User: The target is an (S)-ureidoglycine aminohydrolase cupin domain-containing protein from Actinomycetes.

Target sequence: MTDHLLAPNAVLQGADVALADNPLAPEDVVAGSPRSGIVSLAAVGDTEVGVWELGVGVVQDTEVDEAFVVLSGEATVDFADGTPSLELRAGSIGRLAAGARTTWTVRETLRKVYVA

Starting antibody Fv: VH: QVQLQESGPGLVKPSETLSLTCTVSGGSDDNIIIIDGWIRQPPGKGLEWIGSIVNSDLYMYNPSLKSRVTISVDTSKNQFSLKMNSMTAADTAVYYCARREVSKRFQRSDRNRNNKFYWGQGTLVTVSS VL: QSALTQPPSVSGAPGQRVAISCTGSSANTEGWGWVHWYQQLPRTAPKLLIYGADTRLSGVPDRFSGSQSGTSASLVITGLQPEDEADYFCQSTDKKEDMQVFGTGTKVTVL

Folding the sequences together gives this model.
Amino acid sequence: MTDHLLAPNAVLQGADVALADNPLAPEDVVAGSPRSGIVSLAAVGDTEVGVWELGVGVVQDTEVDEAFVVLSGEATVDFADGTPSLELRAGSIGRLAAGARTTWTVRETLRKVYVA
Amino acid sequence: QVQLQESGPGLVKPSETLSLTCTVSGGSDDNIIIIDGWIRQPPGKGLEWIGSIVNSDLYMYNPSLKSRVTISVDTSKNQFSLKMNSMTAADTAVYYCARREVSKRFQRSDRNRNNKFYWGQGTLVTVSS
Amino acid sequence: QSALTQPPSVSGAPGQRVAISCTGSSANTEGWGWVHWYQQLPRTAPKLLIYGADTRLSGVPDRFSGSQSGTSASLVITGLQPEDEADYFCQSTDKKEDMQVFGTGTKVTVL
């Protein structure tokens, strides 16, 4: 039995959630020294709901299947396979396919709620 | 084969503004992240990073120089530029432009092909009254 | 204050092994990114040899190798050759100040 930060029939303000450090592999950092944070809030069925943050800089990653909502920040996500880039800002709702190889250019620290 | 060439004055009077341009030729891949930057080297001394720009969009500057440095881009001419205000004798150095190209199609088995690095030949800028 | 410290010089006879250390300042509690290594021959632009701590660029001889552990990195030249006489600089990102930093430089002399 695991206590979740977001209990049933409760609410959190995503902008105020404290995040645990999410160390980036140095080989994934292309530019700057962005810091990442993450926290799991709840399990809803087989999915995890959490908050993730990435600071200013450029990072490459391989994605998991997820949907997300951007709370704050500004970034561009480029795809290795030629898929058109995503331009993210507050209120953006997006989806990432498992195995997608991405490059994130973060211009303002980006915070998002994810469902994966 | 990307080539970089610095251009600008070799002599600057104290308190004046240095203006340098880097012209990039030979390359235009649409599956790369481009990082352009300026580095300087005082004669007989080490290298100092001045600042960089990622994809004409994200600017990063050496905090000790930020108050007097501006990097700009003219994508129509394949050029990027450095302006440095309030030059002093301590700013006498060889100034290099440099480009790093990072593949959006990175391959873990061939890390050399994920990154390409290019430097200009450098231009000496002397600050003298 | 950001600093990557290298020994000012190292020397060796042809065929010998030399090692160049690169140590990030302890004041930087946020750590350092991967260390890159540059060779600079007299009156030329720096040339990148090692990217991302240990990856040799194309055309760089096998006798050059790099490693990194924490705030310390090392460039090793085995089988030292006369043409290896040059200045060598490490370079990394200071994660606290969010800036690129070059090391103080090491002159390699071949005896």

Model: Everything said here about binding, structures and outcomes alike, comes from computed predictions rather than measurements.

User: Numbering each chain sequentially, what happens with arginine in place of VH Ile35?

Model: This change is expected to hurt badly. Ile35, in CDR-H1, only grazes the target's Val30 and Ala31, and with arginine no reliable bound arrangement emerges. A long, charged side chain may suit that nonpolar spot poorly, but there are no trustworthy new contacts to judge by.

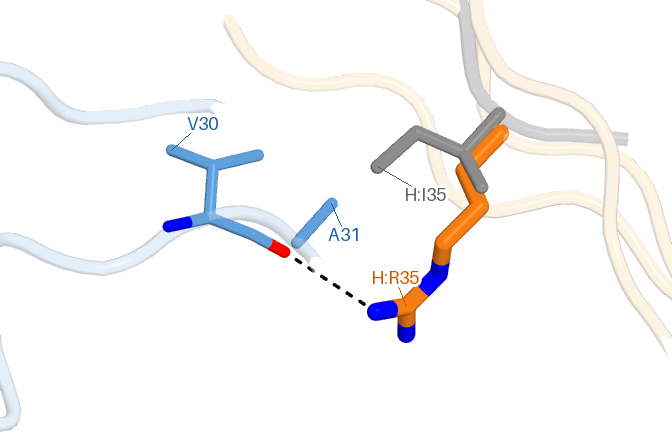
Arginine (orange) in place of VH Ile35 (gray), with the target's Val30 and Ala31 (blue). Dashes in these pictures mark polar contacts in a single prediction; the discussion ignores those that don't recur across predictions.

User: What about leucine in place of VH Phe106?

Model: Leucine is expected to hurt. In CDR-H3, Phe106 lies against the target's Gln60, Asp61 and Arg101, and its backbone hydrogen-bonds to Arg101. Leucine keeps that bond but packs only against Gln60. Despite gains elsewhere, the smaller side chain probably covers too little of this patch.

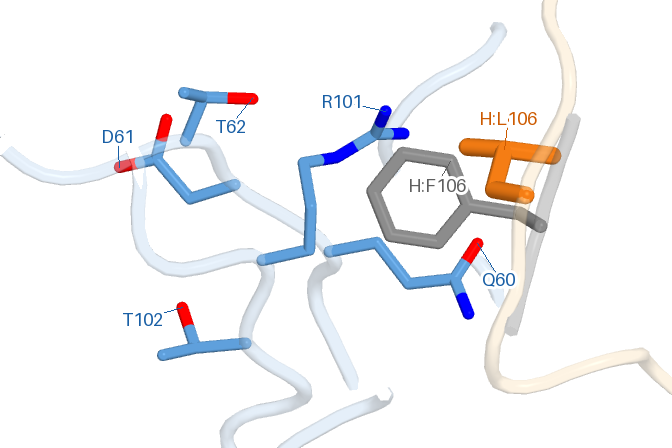
Leucine in place of VH Phe106, with the target's Gln60, Asp61 and Arg101.

User: And tryptophan in place of VH Phe106?

Model: That is expected to help, and this mutant becomes the parent. Tryptophan keeps phenylalanine's contacts, extends the packing to the target's Thr102, and hydrogen-bonds to Thr103 and the Thr102 backbone. A broad ring with a hydrogen-bond donor seems well matched to this polar surface.

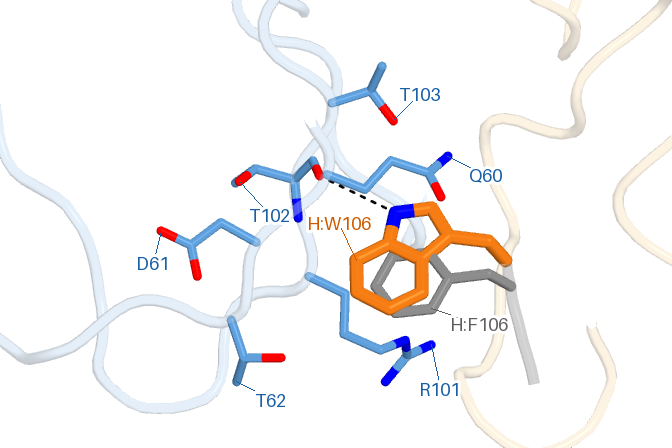
Tryptophan in place of VH Phe106, with the target's Gln60, Asp61, Arg101, Thr102 and Thr103.

User: How about valine in place of VH Ile35, with glutamate in place of VL Asp98?

Model: Together they are expected to hurt. Asp98, in CDR-L3, hydrogen-bonds to the side chain and backbone of the target's Ser33, which glutamate merely brushes, and VL Lys95 loses its packing there too. Valine grazes only the target's Ala31. Glutamate may be too long for those bonds, though neither change is isolated.

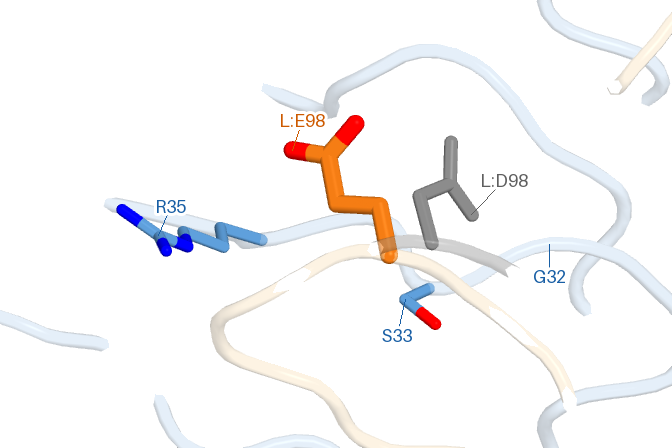
Glutamate in place of VL Asp98, with the target's Gly32, Ser33 and Arg35.

User: Serine in place of VH Leu58, plus aspartate in place of VH Arg100?

Model: This pair is expected to hurt a great deal. Leu58, in CDR-H2, rests against the target's Gly57 and Arg107, while serine only skims Val56 and Val106. Arg100, in CDR-H3, hydrogen-bonds to the target's Val30 backbone, whereas aspartate makes no lasting contact. Either loss could matter, and new contacts elsewhere in CDR-H3 apparently fail to compensate.

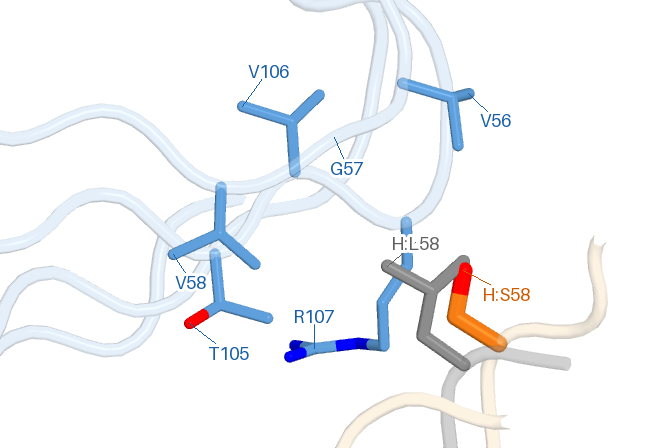
Serine in place of VH Leu58, with the target's Val56, Gly57, Val106 and Arg107.

User: What follows from leucine in place of VH Ser103 and alanine in place of VH Lys104?

Model: The mutant is expected to hurt binding severely. Ser103's backbone hydrogen bond to the target's Gln60 disappears, and leucine finds no stable partner. Lys104's packing and salt bridge with the target's Asp78 give way to alanine's faint touch on Ala80. The lost charge pair is a plausible cause, though not an isolated one.

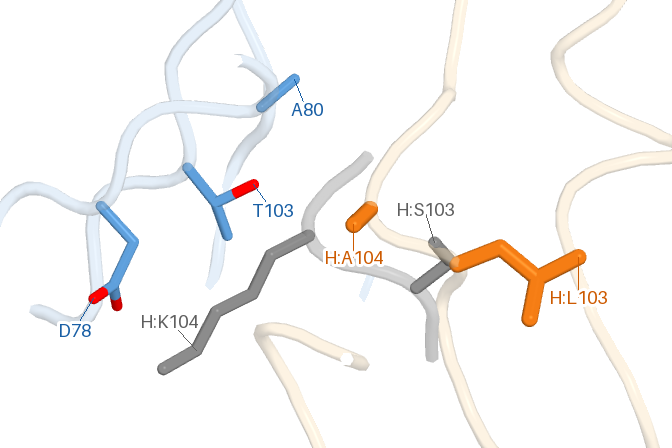
Leucine in place of VH Ser103 and alanine in place of VH Lys104, with the target's Asp78, Ala80 and Thr103.

User: What does glutamate in place of VH Leu58 do?

Model: It is expected to hurt. Glutamate packs against the target's Val56 instead of Gly57 and Arg107. Nearby contacts shift, and VH Asp57 loses its salt bridge to Arg107. Leucine's nonpolar bulk may hold this loop in position better than a second acid does.

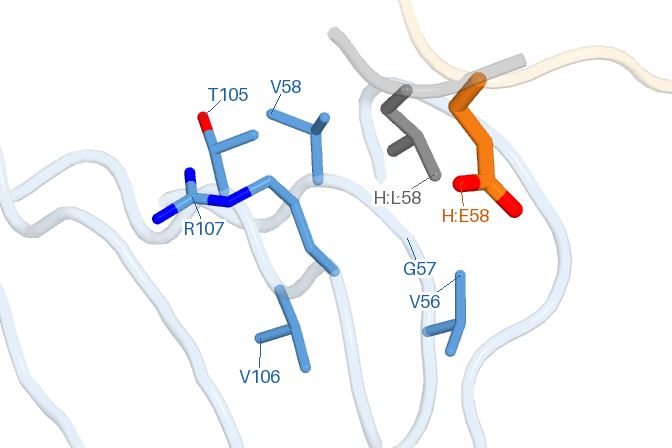
Glutamate in place of VH Leu58, with the target's Val56, Gly57 and Arg107.

User: Suppose there is leucine in place of VH Ile35 and tyrosine in place of VL Lys95?

Model: Little difference is expected, so the parent stays. Leucine packs against the target's Val30 more closely than isoleucine, and tyrosine rests on the target's Ser33 as lysine does. VH Leu58 meanwhile slips off the target's Arg107. Both changes may be tolerated, or their effects may cancel.

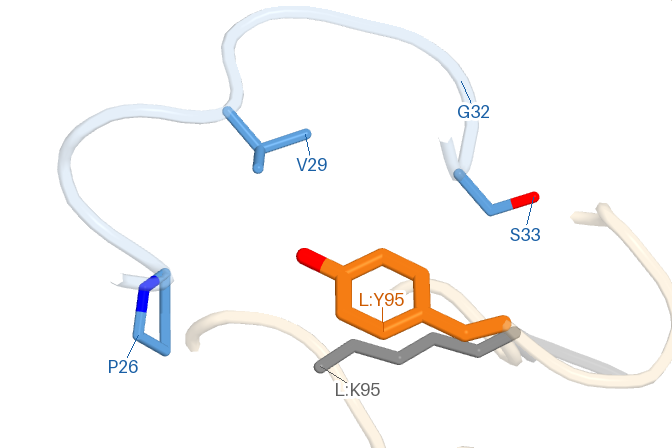
Tyrosine in place of VL Lys95, with the target's Pro26, Val29, Gly32 and Ser33.

User: And alanine in place of VL Met99?

Model: This is expected neither to help nor to hurt, and it is not kept. Neither side chain holds a contact with the target, so this CDR-L3 position probably contributes little.

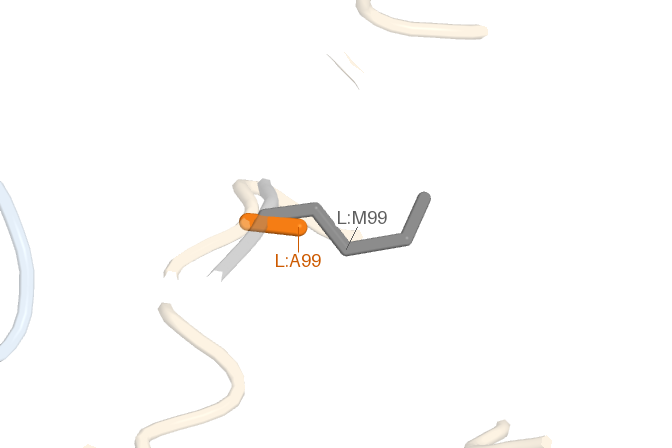
Alanine in place of VL Met99, with no target residue close enough to be drawn.

User: What about tyrosine in place of VH Ser103?

Model: Binding is expected to stay about level, leaving the parent as it is. Serine's backbone hydrogen bond to the target's Gln60 fades to a light touch, while VH Arg105 settles against the target's Ala80. That hydrogen bond therefore looks dispensable.

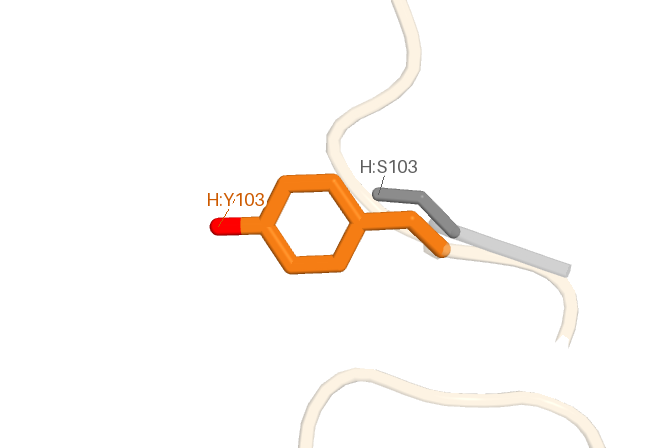
Tyrosine in place of VH Ser103, with no target residue near enough to be shown.

User: How does asparagine in place of VH Arg105 fare?

Model: Asparagine is expected to help, making this mutant the parent. In the Trp106 background, arginine hardly reaches the target's Ala80. Asparagine packs against it and hydrogen-bonds to the target's Arg101, although VH Trp106 loses its packing on Thr102. A shorter side chain without positive charge probably sits more comfortably beside Arg101.

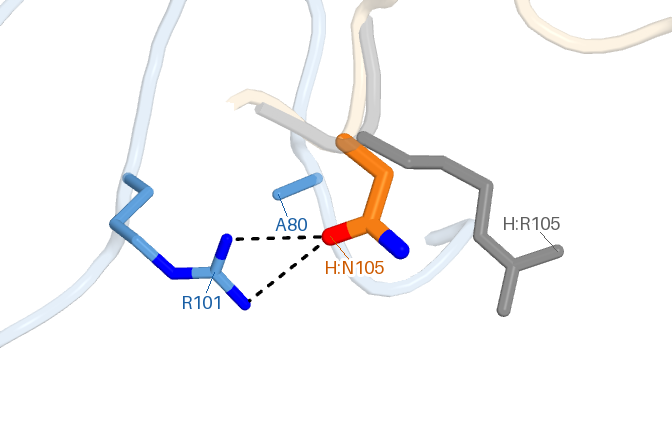
Asparagine in place of VH Arg105, with the target's Ala80 and Arg101.

User: And arginine in place of VH Asn115?

Model: The change is expected to hurt. Asn115, in CDR-H3, has no persistent contact with the target, and arginine only brushes its Glu27, Val29 and Val30, forming no salt bridge. The contacts do not explain the decline.

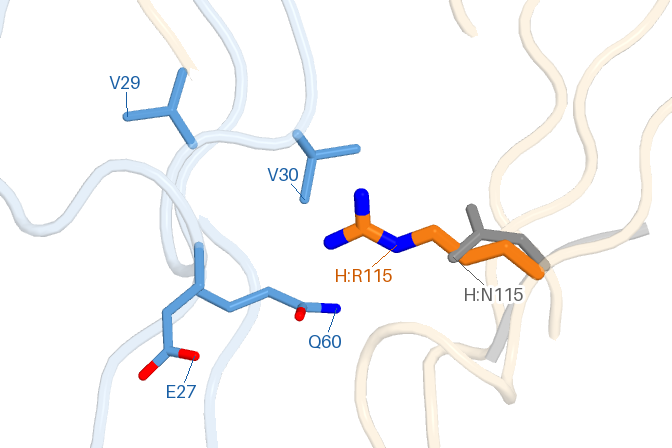
Arginine in place of VH Asn115, with the target's Glu27, Val29, Val30 and Gln60.

User: What about aspartate in place of VH Asn105?

Model: No real gain or loss is expected, so asparagine stays. Aspartate trades the packing on the target's Ala80 and the hydrogen bond to Arg101 for a salt bridge with Arg101. The exchange looks even, suggesting that either short polar side chain suits this position.

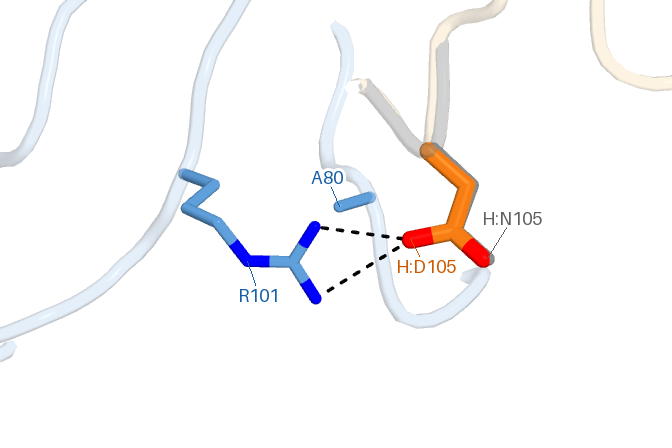
Aspartate in place of VH Asn105, with the target's Ala80 and Arg101.

User: Leucine in place of VH Ile33, together with tryptophan in place of VL Asp98?

Model: These are expected to hurt substantially. Ile33, in CDR-H1, packs against the target's Thr103, while leucine only skims it, Val58 and Thr105. Tryptophan spreads over the target's Ala31, Gly32 and Ser33 and hydrogen-bonds to the Gly32 backbone, but gives up aspartate's bonds to Ser33. The added surface may not repay those specific fits, though the blame cannot be divided.

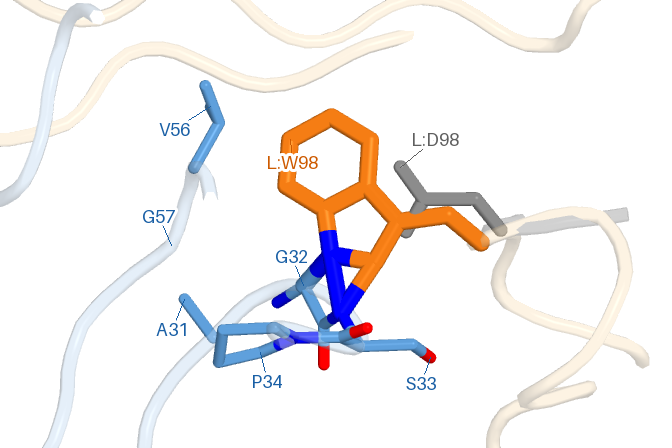
Tryptophan in place of VL Asp98, with the target's Ala31, Gly32 and Ser33.

User: How about serine in place of VH Met60 and valine in place of VH Arg100?

Model: Expect this combination to hurt predicted binding sharply. Met60, in CDR-H2, covers the target's Ala31 and Gly32, and Arg100 bonds to its Val30 backbone. Neither shorter replacement keeps hold of that loop, and VH Leu58 slides off the target's Thr105 and Arg107. Reach probably matters here, but Arg100 again changes alongside another residue.

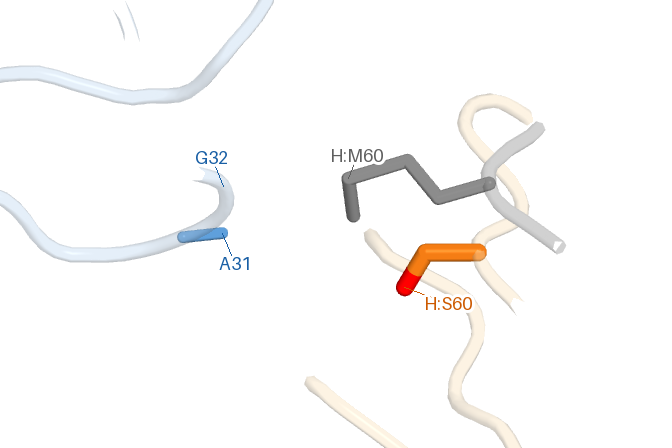
Serine in place of VH Met60, with the target's Ala31 and Gly32.

User: And serine in place of VH Asp36, with tyrosine in place of VH Ser103?

Model: The pair is expected to help, and both changes carry forward. Position 36, in CDR-H1, makes no steady target contact either way, and tyrosine grazes the target's Gln60 as serine does in this parent. VH Asn105 even loses its hydrogen bond to the target's Arg101, so the contacts leave the gain unexplained. Tyrosine alone looks neutral in an earlier parent, which hints at a role for Ser36 without isolating it.

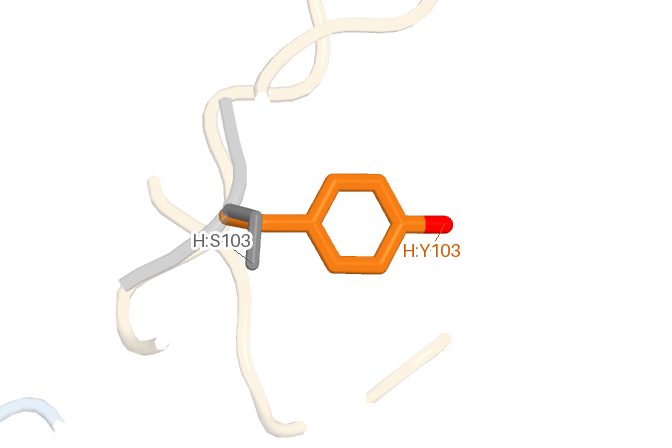
Tyrosine in place of VH Ser103, with no target residue close enough to appear.

User: Which design comes out best overall?

Model: That mutant does, with VH Ser36, Tyr103, Asn105 and Trp106 and an unchanged VL. It is predicted to bind far better than the starting antibody, and its modelled interface is confident.

Final sequence: VH: QVQLQESGPGLVKPSETLSLTCTVSGGSDDNIIIISGWIRQPPGKGLEWIGSIVNSDLYMYNPSLKSRVTISVDTSKNQFSLKMNSMTAADTAVYYCARREVYKNWQRSDRNRNNKFYWGQGTLVTVSS VL: QSALTQPPSVSGAPGQRVAISCTGSSANTEGWGWVHWYQQLPRTAPKLLIYGADTRLSGVPDRFSGSQSGTSASLVITGLQPEDEADYFCQSTDKKEDMQVFGTGTKVTVL

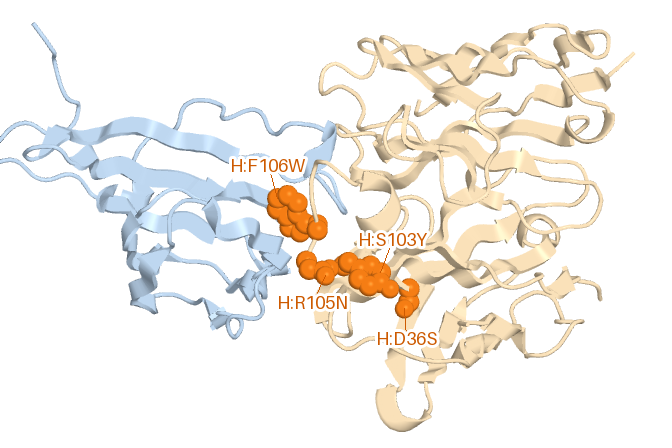
The whole final complex, with the target pale blue, the binder pale orange and side chains that differ from the start as orange spheres.

User: What does this target want from a binder?

Model: The predictions most clearly favor a large aromatic, tryptophan, at VH 106, against the target's Gln60, Asp61, Arg101 and Thr102. Beside it, they favor a short polar residue at VH 105, near the target's Ala80 and Arg101.

Nonpolar packing comes from VH Ile33 on the target's Thr103, VH Val54 on Val58, VH Leu58 on Gly57 and Arg107, VH Met60 on Ala31 and Gly32, VH Val102 on Val30, and VL Trp34 on Pro26 and Glu27. Salt bridges join VH Asp57 to the target's Arg107, VH Lys104 to Asp78, VH Arg108 to Glu27 and Asp28, and VL Glu30 to Arg35. VH Arg100 and VL Asp98 hydrogen-bond to the target's Val30 backbone and Ser33, respectively. Support for keeping most of these comes from the modelled structure or paired changes.

The predictions disfavor arginine at VH 35 or 115, glutamate at VH 58 and leucine at VH 106. Less certainly, they argue against shortening VH Met60, Arg100 or Lys104, or lengthening VL Asp98.